Our target is glycerol dehydrogenase from Limosilactobacillus. The site is a largely helical surface, where hydrophobic and aromatic side chains lie among charged ones, and we approach it with a 94-residue minibinder.

The target sequence: MAAHTFYNAYVKVIGPQRFTHGEIVALGNLFQVTLENDTALINEIRAYYHRVGLPLSLADLGVTQAEQLNSLAEYMAKPDNVRMQSIFPNITATTIRKTLAKLI

The starting binder: HRSREEVRRELKERISYLIALIFEDVADQRRQGRGGGPPPFDEVFPELDVALKLYGVADDDDDDEAALLAALRELVEIIRKHPRLFPRAAAAVR

Computed backbone of the complex, before any changes:
Amino acid sequence: MAAHTFYNAYVKVIGPQRFTHGEIVALGNLFQVTLENDTALINEIRAYYHRVGLPLSLADLGVTQAEQLNSLAEYMAKPDNVRMQSIFPNITATTIRKTLAKLI
Amino acid sequence: HRSREEVRRELKERISYLIALIFEDVADQRRQGRGGGPPPFDEVFPELDVALKLYGVADDDDDDEAALLAALRELVEIIRKHPRLFPRAAAAVR
């Protein structure tokens, strides 16, 4: 799933910081449903995450700079990232970056 | 043995991860073409709302280990009750 691709990129590019495995994967789930443009599911997930204190934004995970978004997107778009390419064929760093920007 | 703070952090790690896996499983079911009517999520998950509320309250309390254990137990029970709805979460509680 793309959520684990986001988790791997976050840990590699940013580092886990003080956040739990589940907090990082949780934002990865929001990334994937945002990429799929499932507005109803996005809103439902955000309501539950808000209730329990899971992150709703990249800023909640300490990602505030454009360079961080660019680095995450480039890592996730790597051609050897077989998991990402099998779920979203022809995905580009540009599409990933635009999706990440919606989670600021 | 481990400190109270280490135990509390491990409980929060496990609970947050199970919640993330549940929503990954929900997203999968929506992707598999189960979007023709209300998702089963709303009909199956009143107990999930209870477990999530227990976790939210526990996160605010300084003496929260018993509350975190209760939230984890409720969450595990819901997952085990619905392994076909939550295959990733079910694998994680084995």

Every structure and binding effect here comes from computation, not measurement.

## Variant 1

Changing the binder's glutamate 24 to glutamine and aspartate 42 to threonine leaves predicted binding about unchanged. On the binder's first helix, residue 24 trades a hydrogen bond to target His4 for one to Asn29. On its second, residue 42 sheds a negative charge near target Glu44 and meets Tyr48. Gains and losses may cancel, and the starting design remains the current lead.

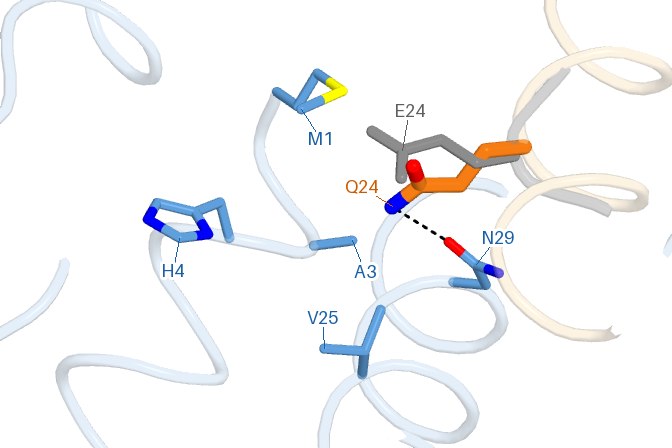
Glutamate 24 to glutamine, with the old side chain gray, the new one orange, and target residues including His4 and Asn29 blue. Only one of the repeated predictions is pictured each time, with dashes for its possible hydrogen bonds; some don't hold up in repeat predictions, and the text doesn't count them.

## Variant 2

With alanine 27 to proline and leucine 52 to histidine, interaction is predicted to be disfavored. Leucine rested against target Tyr48 and Val52, while alanine only grazed the surface. The variant cannot be placed reliably. Proline may disrupt the first helix, or histidine may suit that greasy patch poorly.

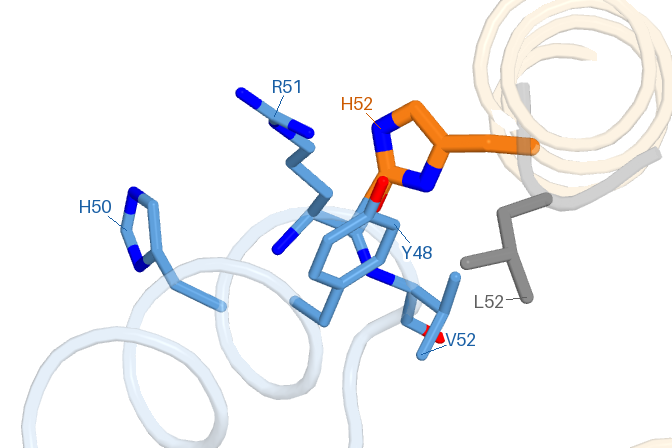
Leucine 52 to histidine, beside target Tyr48, Arg51 and Val52.

## Variant 3

Put simply, leucine 21 to glutamate with phenylalanine 23 to tyrosine is expected to make this binder stick far less tightly. Leucine had no lasting target contact, but phenylalanine nestled among target Ile45, Tyr48 and Tyr49. Burying a hydroxyl there could be costly, though with two substitutions and no dependable structure, that is conjecture.

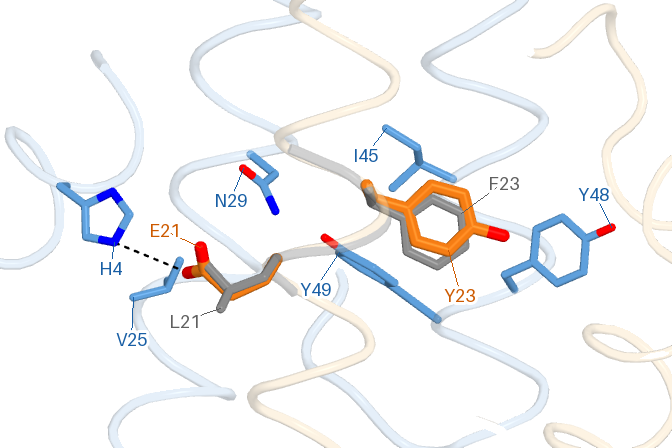
Phenylalanine 23 to tyrosine and leucine 21 to glutamate, with target Ile45, Tyr48 and Tyr49.

## Variant 4

Next comes leucine 52 to alanine, alone, and it is predicted to be much the stronger binder. Residue 52 keeps target Tyr48 and exchanges Val52 for Arg51. Meanwhile, binder Ile19 gains target Tyr48 and Val52, and binder Pro38 reaches target Ala40. The smaller side chain seems to let its neighbors settle closer. This becomes the current lead.

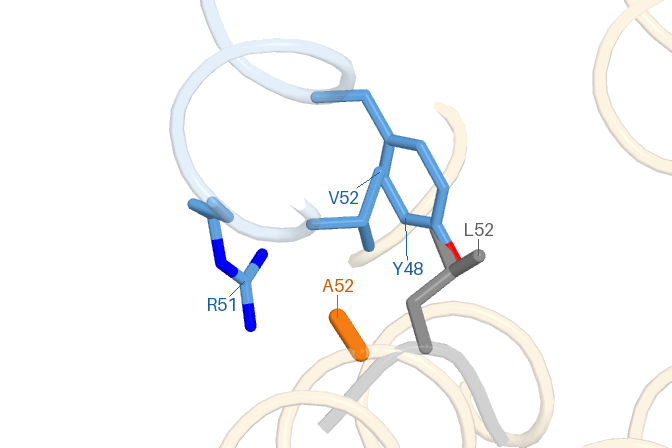
Leucine 52 to alanine, beside target Tyr48, Arg51 and Val52.

## Variant 5

With serine 16 to tyrosine and alanine 20 to serine, the modelled complex seems far more loosely bound. Ser16 hydrogen-bonded to target Thr20, and Ala20 lay against target Val25 and Ala26. The new arrangement is uncertain, but this close approach may tolerate added bulk or polarity poorly.

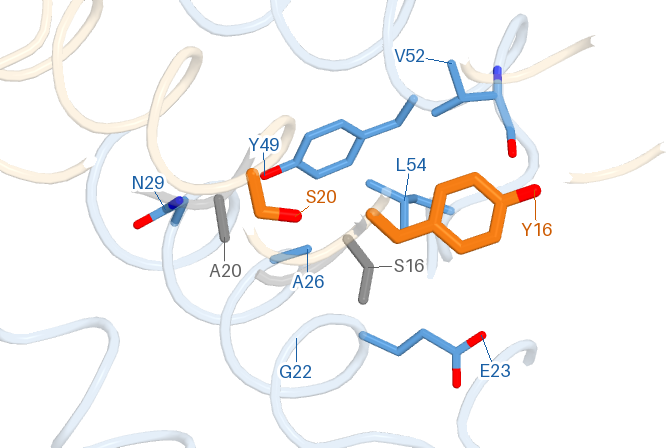
Serine 16 to tyrosine and alanine 20 to serine, overlaid on the earlier pose near target Gly22, Ala26 and Asn29.

## Variant 6

For arginine 9 to lysine with alanine 52 to tyrosine, the predicted interface is far worse than the current lead's. Arg9 hydrogen-bonded to the backbone of target Arg18, and Ala52 fitted against target Tyr48 and Arg51. No trustworthy pose emerges. A large ring plausibly undoes that fit, although lysine may contribute.

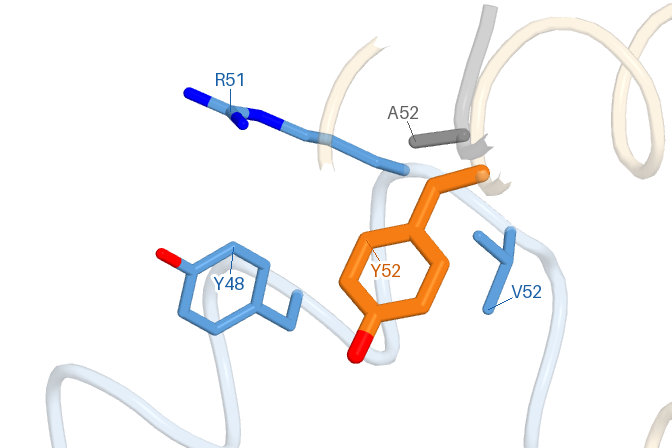
Alanine 52 to tyrosine, beside target Tyr48, Arg51 and Val52.

## Variant 7

Leucine 48 to alanine greatly weakens predicted binding. This second-helix residue still touches the target's Tyr48 but loses its backbone hydrogen bond to it. Binder Ala52 also loses that tyrosine, and a salt bridge from binder Asp42 to target Arg51 disappears. Leucine's bulk apparently supports the surrounding contacts.

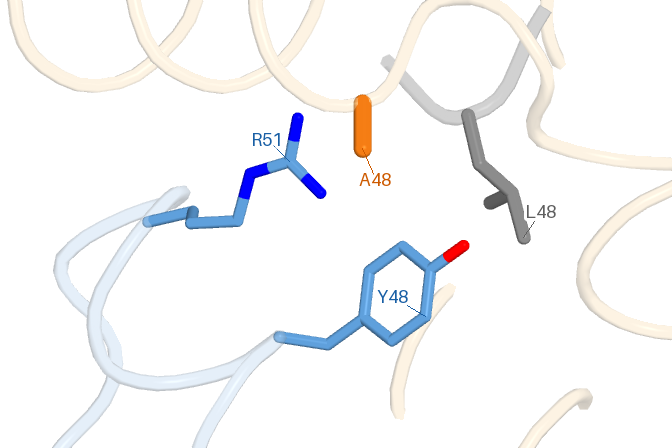
Leucine 48 to alanine, with the old binder overlaid on the new pose beside target Tyr48 and Arg51.

## Variant 8

With glutamate 13 to leucine and glutamate 24 to leucine, interaction is predicted to be strongly disfavored. Glu13 hydrogen-bonded to target Thr20 and the His21 backbone, and Glu24 to target His4. Leucine side chains cannot make those bonds, which may be why no clear binding position is found.

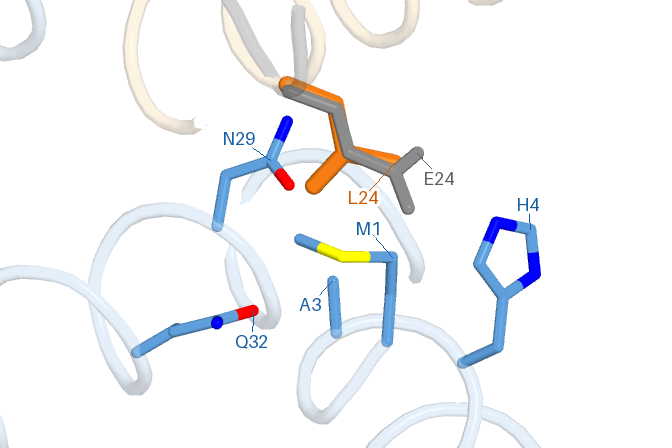
Glutamate 24 to leucine, overlaid on the earlier pose near target Met1 and His4.

## Variant 9

Alanine 20 to isoleucine is expected to make the binder hold far less tightly. Isoleucine keeps target Val25, Ala26 and Asn29, and even adds Gly22. But binder Ser16 loses target Thr20 and Gly22, and binder Tyr17 loses target His21. The branched side chain probably wedges that stretch of helix away.

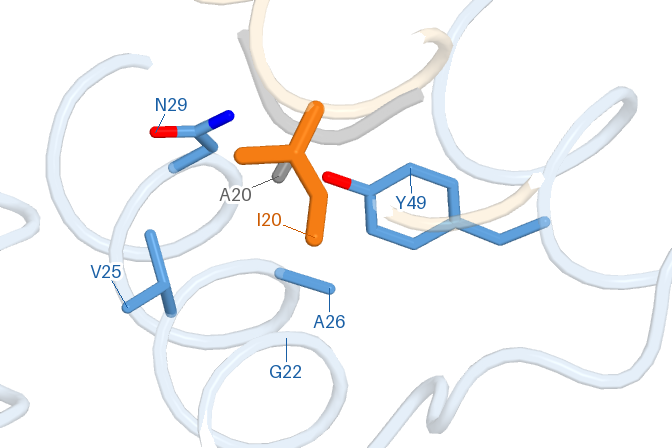
Alanine 20 to isoleucine, among target Gly22, Val25, Ala26 and Asn29.

## Variant 10

Building glutamate 24 to glutamine and arginine 30 to lysine into the current lead gives a much weaker predicted binder. Glutamine again swaps target His4 for Asn29. Lysine preserves the salt bridge to target Asp38 and the contact with Leu41, but elsewhere links to target Ala40 and Arg51 drop out. Glutamine was tolerated in another pairing, which casts suspicion on lysine without isolating it.

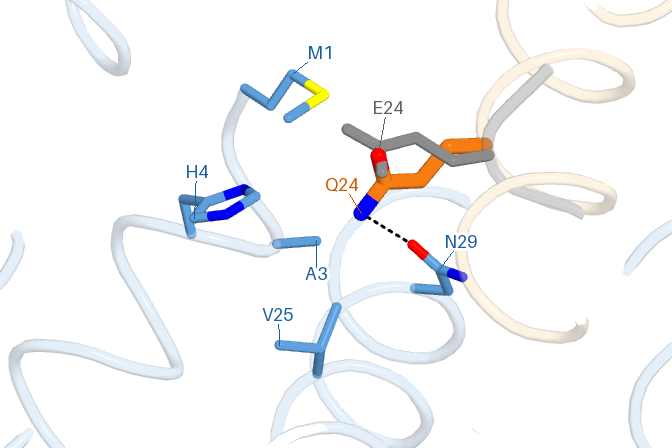
Glutamate 24 to glutamine, near target Met1, His4 and Asn29.

## Variant 11

With alanine 20 to methionine, the computed complex seems much more loosely bound. Alanine's methyl group tucked against target Val25 and Ala26. We have no reliable geometry for methionine, but the result suggests that even a flexible side chain finds too little room.

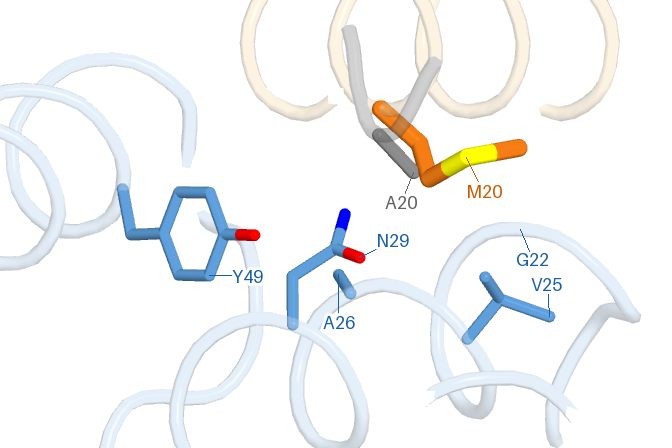
Alanine 20 to methionine, among target Gly22, Val25 and Ala26.

## Variant 12

For alanine 51 to valine with glycine 56 to glutamate, the predicted interface is better than the current lead's. Residue 51 only brushes target Tyr48, before and after. Glutamate forms a salt bridge with target Arg51, where glycine had no steady partner. That charge pairing is a plausible cause, though it is not isolated and other contacts shift, with binder Ser16 losing target Thr20 and binder Ala20 gaining target Gly22. Both substitutions carry forward.

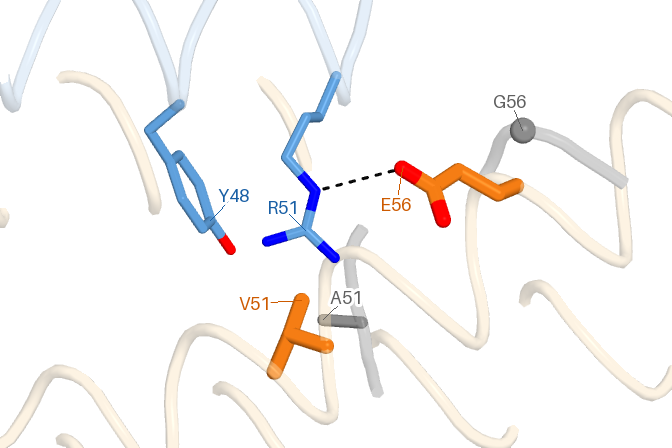
Glycine 56 to glutamate and alanine 51 to valine, with target Tyr48 and Arg51.

## Variant 13

Tyrosine 17 to serine with alanine 52 to glutamine sharply weakens modelled binding. The tyrosine covered target His21 and Gly22, and the alanine met target Tyr48 and Arg51. The new contacts are unresolved. Crowding at binder position 52 would fit the earlier variants, but losing the ring could also matter.

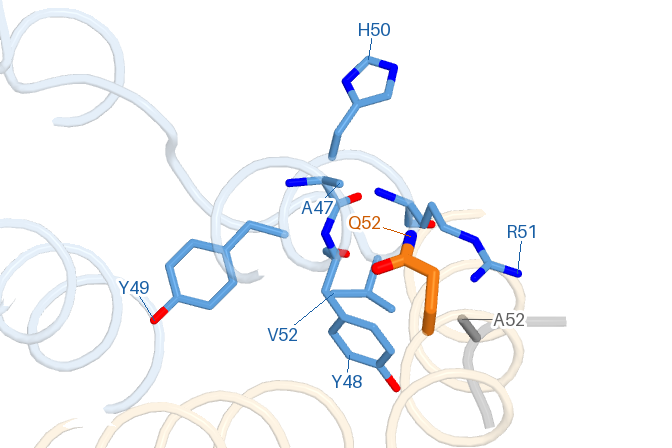
Alanine 52 to glutamine, overlaid on the earlier pose near target Tyr48, Arg51 and Val52.

## Variant 14

With tyrosine 17 to glutamate and valine 57 to arginine, interaction is predicted to be favored. Glutamate still lies against target His21, and now hydrogen-bonds to it and to the Gly22 backbone. Residue 57 makes no consistent target contact in either form. The new bonds are the likelier explanation, though arginine could help indirectly. Both substitutions join the current lead.

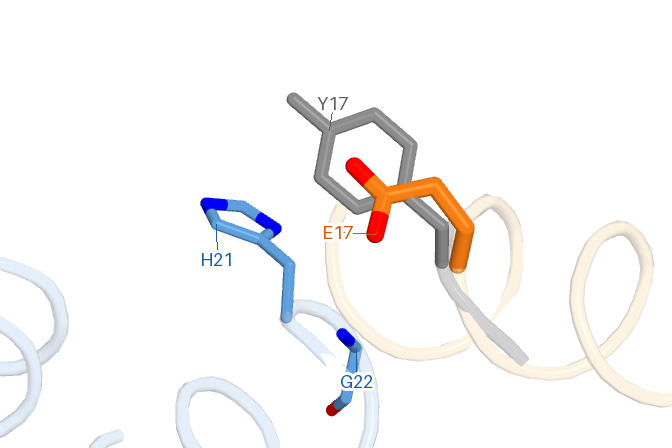
Tyrosine 17 to glutamate, beside target His21 and Gly22.

## Variant 15

Put simply, alanine 27 to isoleucine with arginine 88 to asparagine is expected to leave the binder sticking much as before. Where alanine skimmed the surface, isoleucine engages target Asn29, Gln32, Val33 and Ile45. However, residue 88, on the binder's fourth helix, lets go of target Met1, and binder Val26 loses target Leu41. These effects may offset each other, and neither substitution is kept.

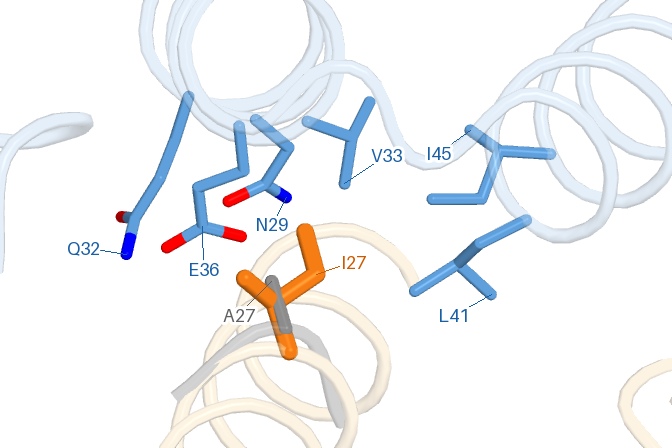
Alanine 27 to isoleucine, among target Asn29, Gln32, Val33 and Ile45.

## Variant 16

The variant with isoleucine 19 to lysine and arginine 30 to glutamine is predicted to be by far the weaker binder. Isoleucine sat against target Tyr48, Val52 and Leu54, and arginine paired with target Asp38. Without a credible pose, we can only infer a cost from placing charge in a hydrophobic patch, removing a salt bridge, or both.

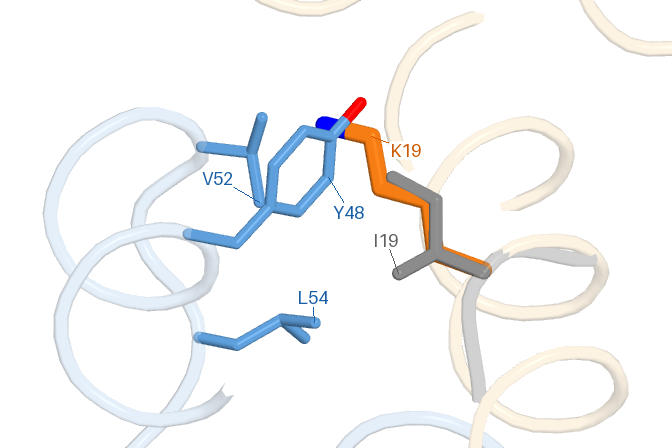
Isoleucine 19 to lysine, overlaid on the earlier pose near target Tyr48, Val52 and Leu54.

## Variant 17

With alanine 20 to histidine, the modelled complex looks far looser. Histidine retains target Val25 and the backbone hydrogen bond to Asn29, but loses Gly22 and Ala26. Binder Glu24 also loses its bond to target His4. The ring is probably too large for this spot.

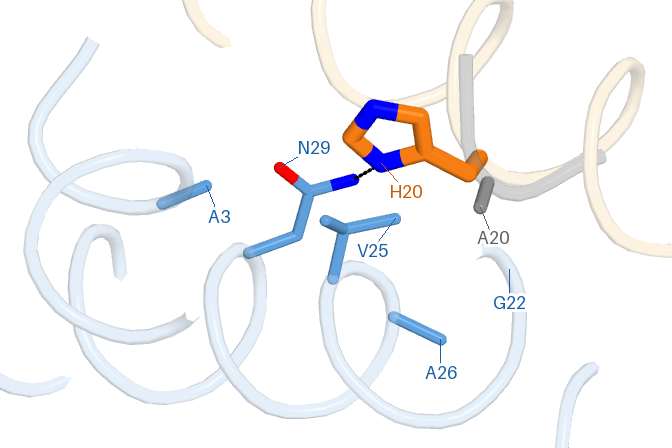
Alanine 20 to histidine, among target Gly22, Val25, Ala26 and Asn29.

## Variant 18

For phenylalanine 45 to leucine, the predicted interface is about equal to the current lead's. On the binder's second helix, phenylalanine scarcely reached target Tyr48, and leucine scarcely reaches target Glu44. The position seems peripheral, and the substitution is not kept.

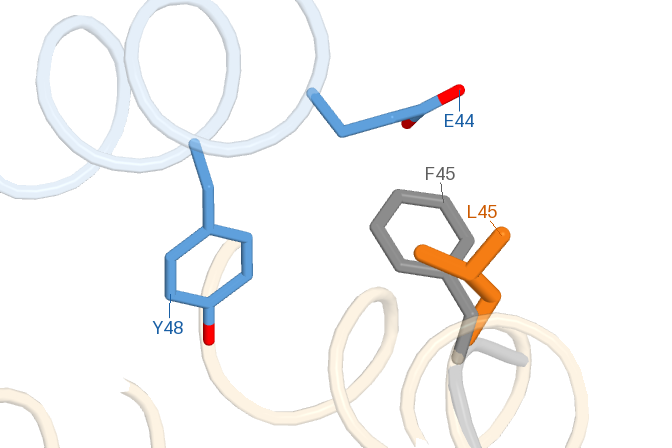
Phenylalanine 45 to leucine, near target Glu44 and Tyr48.

## What this target wants

The best design overall carries leucine 52 to alanine, alanine 51 to valine, glycine 56 to glutamate, tyrosine 17 to glutamate and valine 57 to arginine. Its interface is confidently modelled, and its predicted binding is far better than at the start.

Its sequence: HRSREEVRRELKERISELIALIFEDVADQRRQGRGGGPPPFDEVFPELDVVAKLYERADDDDDDEAALLAALRELVEIIRKHPRLFPRAAAAVR

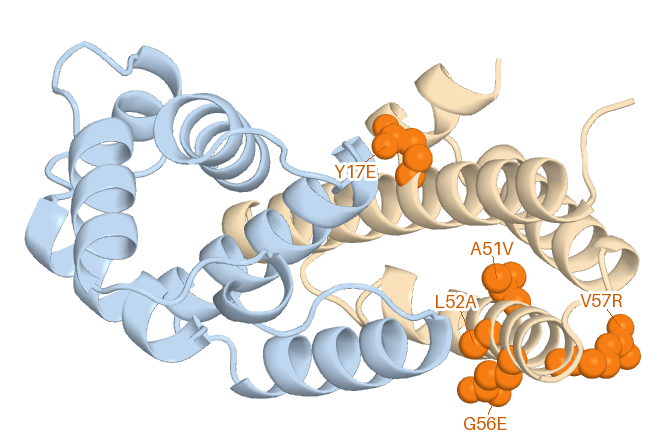
The final complex, with the target pale blue, the binder pale orange, and side chains that differ from the start as orange spheres.

The predictions favor a hydrophobic center, with binder Ile19, Phe23 and Leu48 gathered around target Tyr48. They also favor alanine at binder positions 20 and 52, where the helices appear to approach closely. Single substitutions make the case clearest at binder positions 20, 48 and 52.

Around that center, they favor matched polar partners, although this evidence comes from paired substitutions. Binder glutamates 13, 17, 24 and 56 face target Thr20, His21, His4 and Arg51, respectively, and binder Arg30 pairs with target Asp38.

On the binder, then, the predictions argue against enlarging residue 20 or 52 and against trimming Leu48. More tentatively, they argue against adding polarity at 19 or 23, placing proline in the first helix, or replacing glutamates 13 and 24 with hydrophobic residues.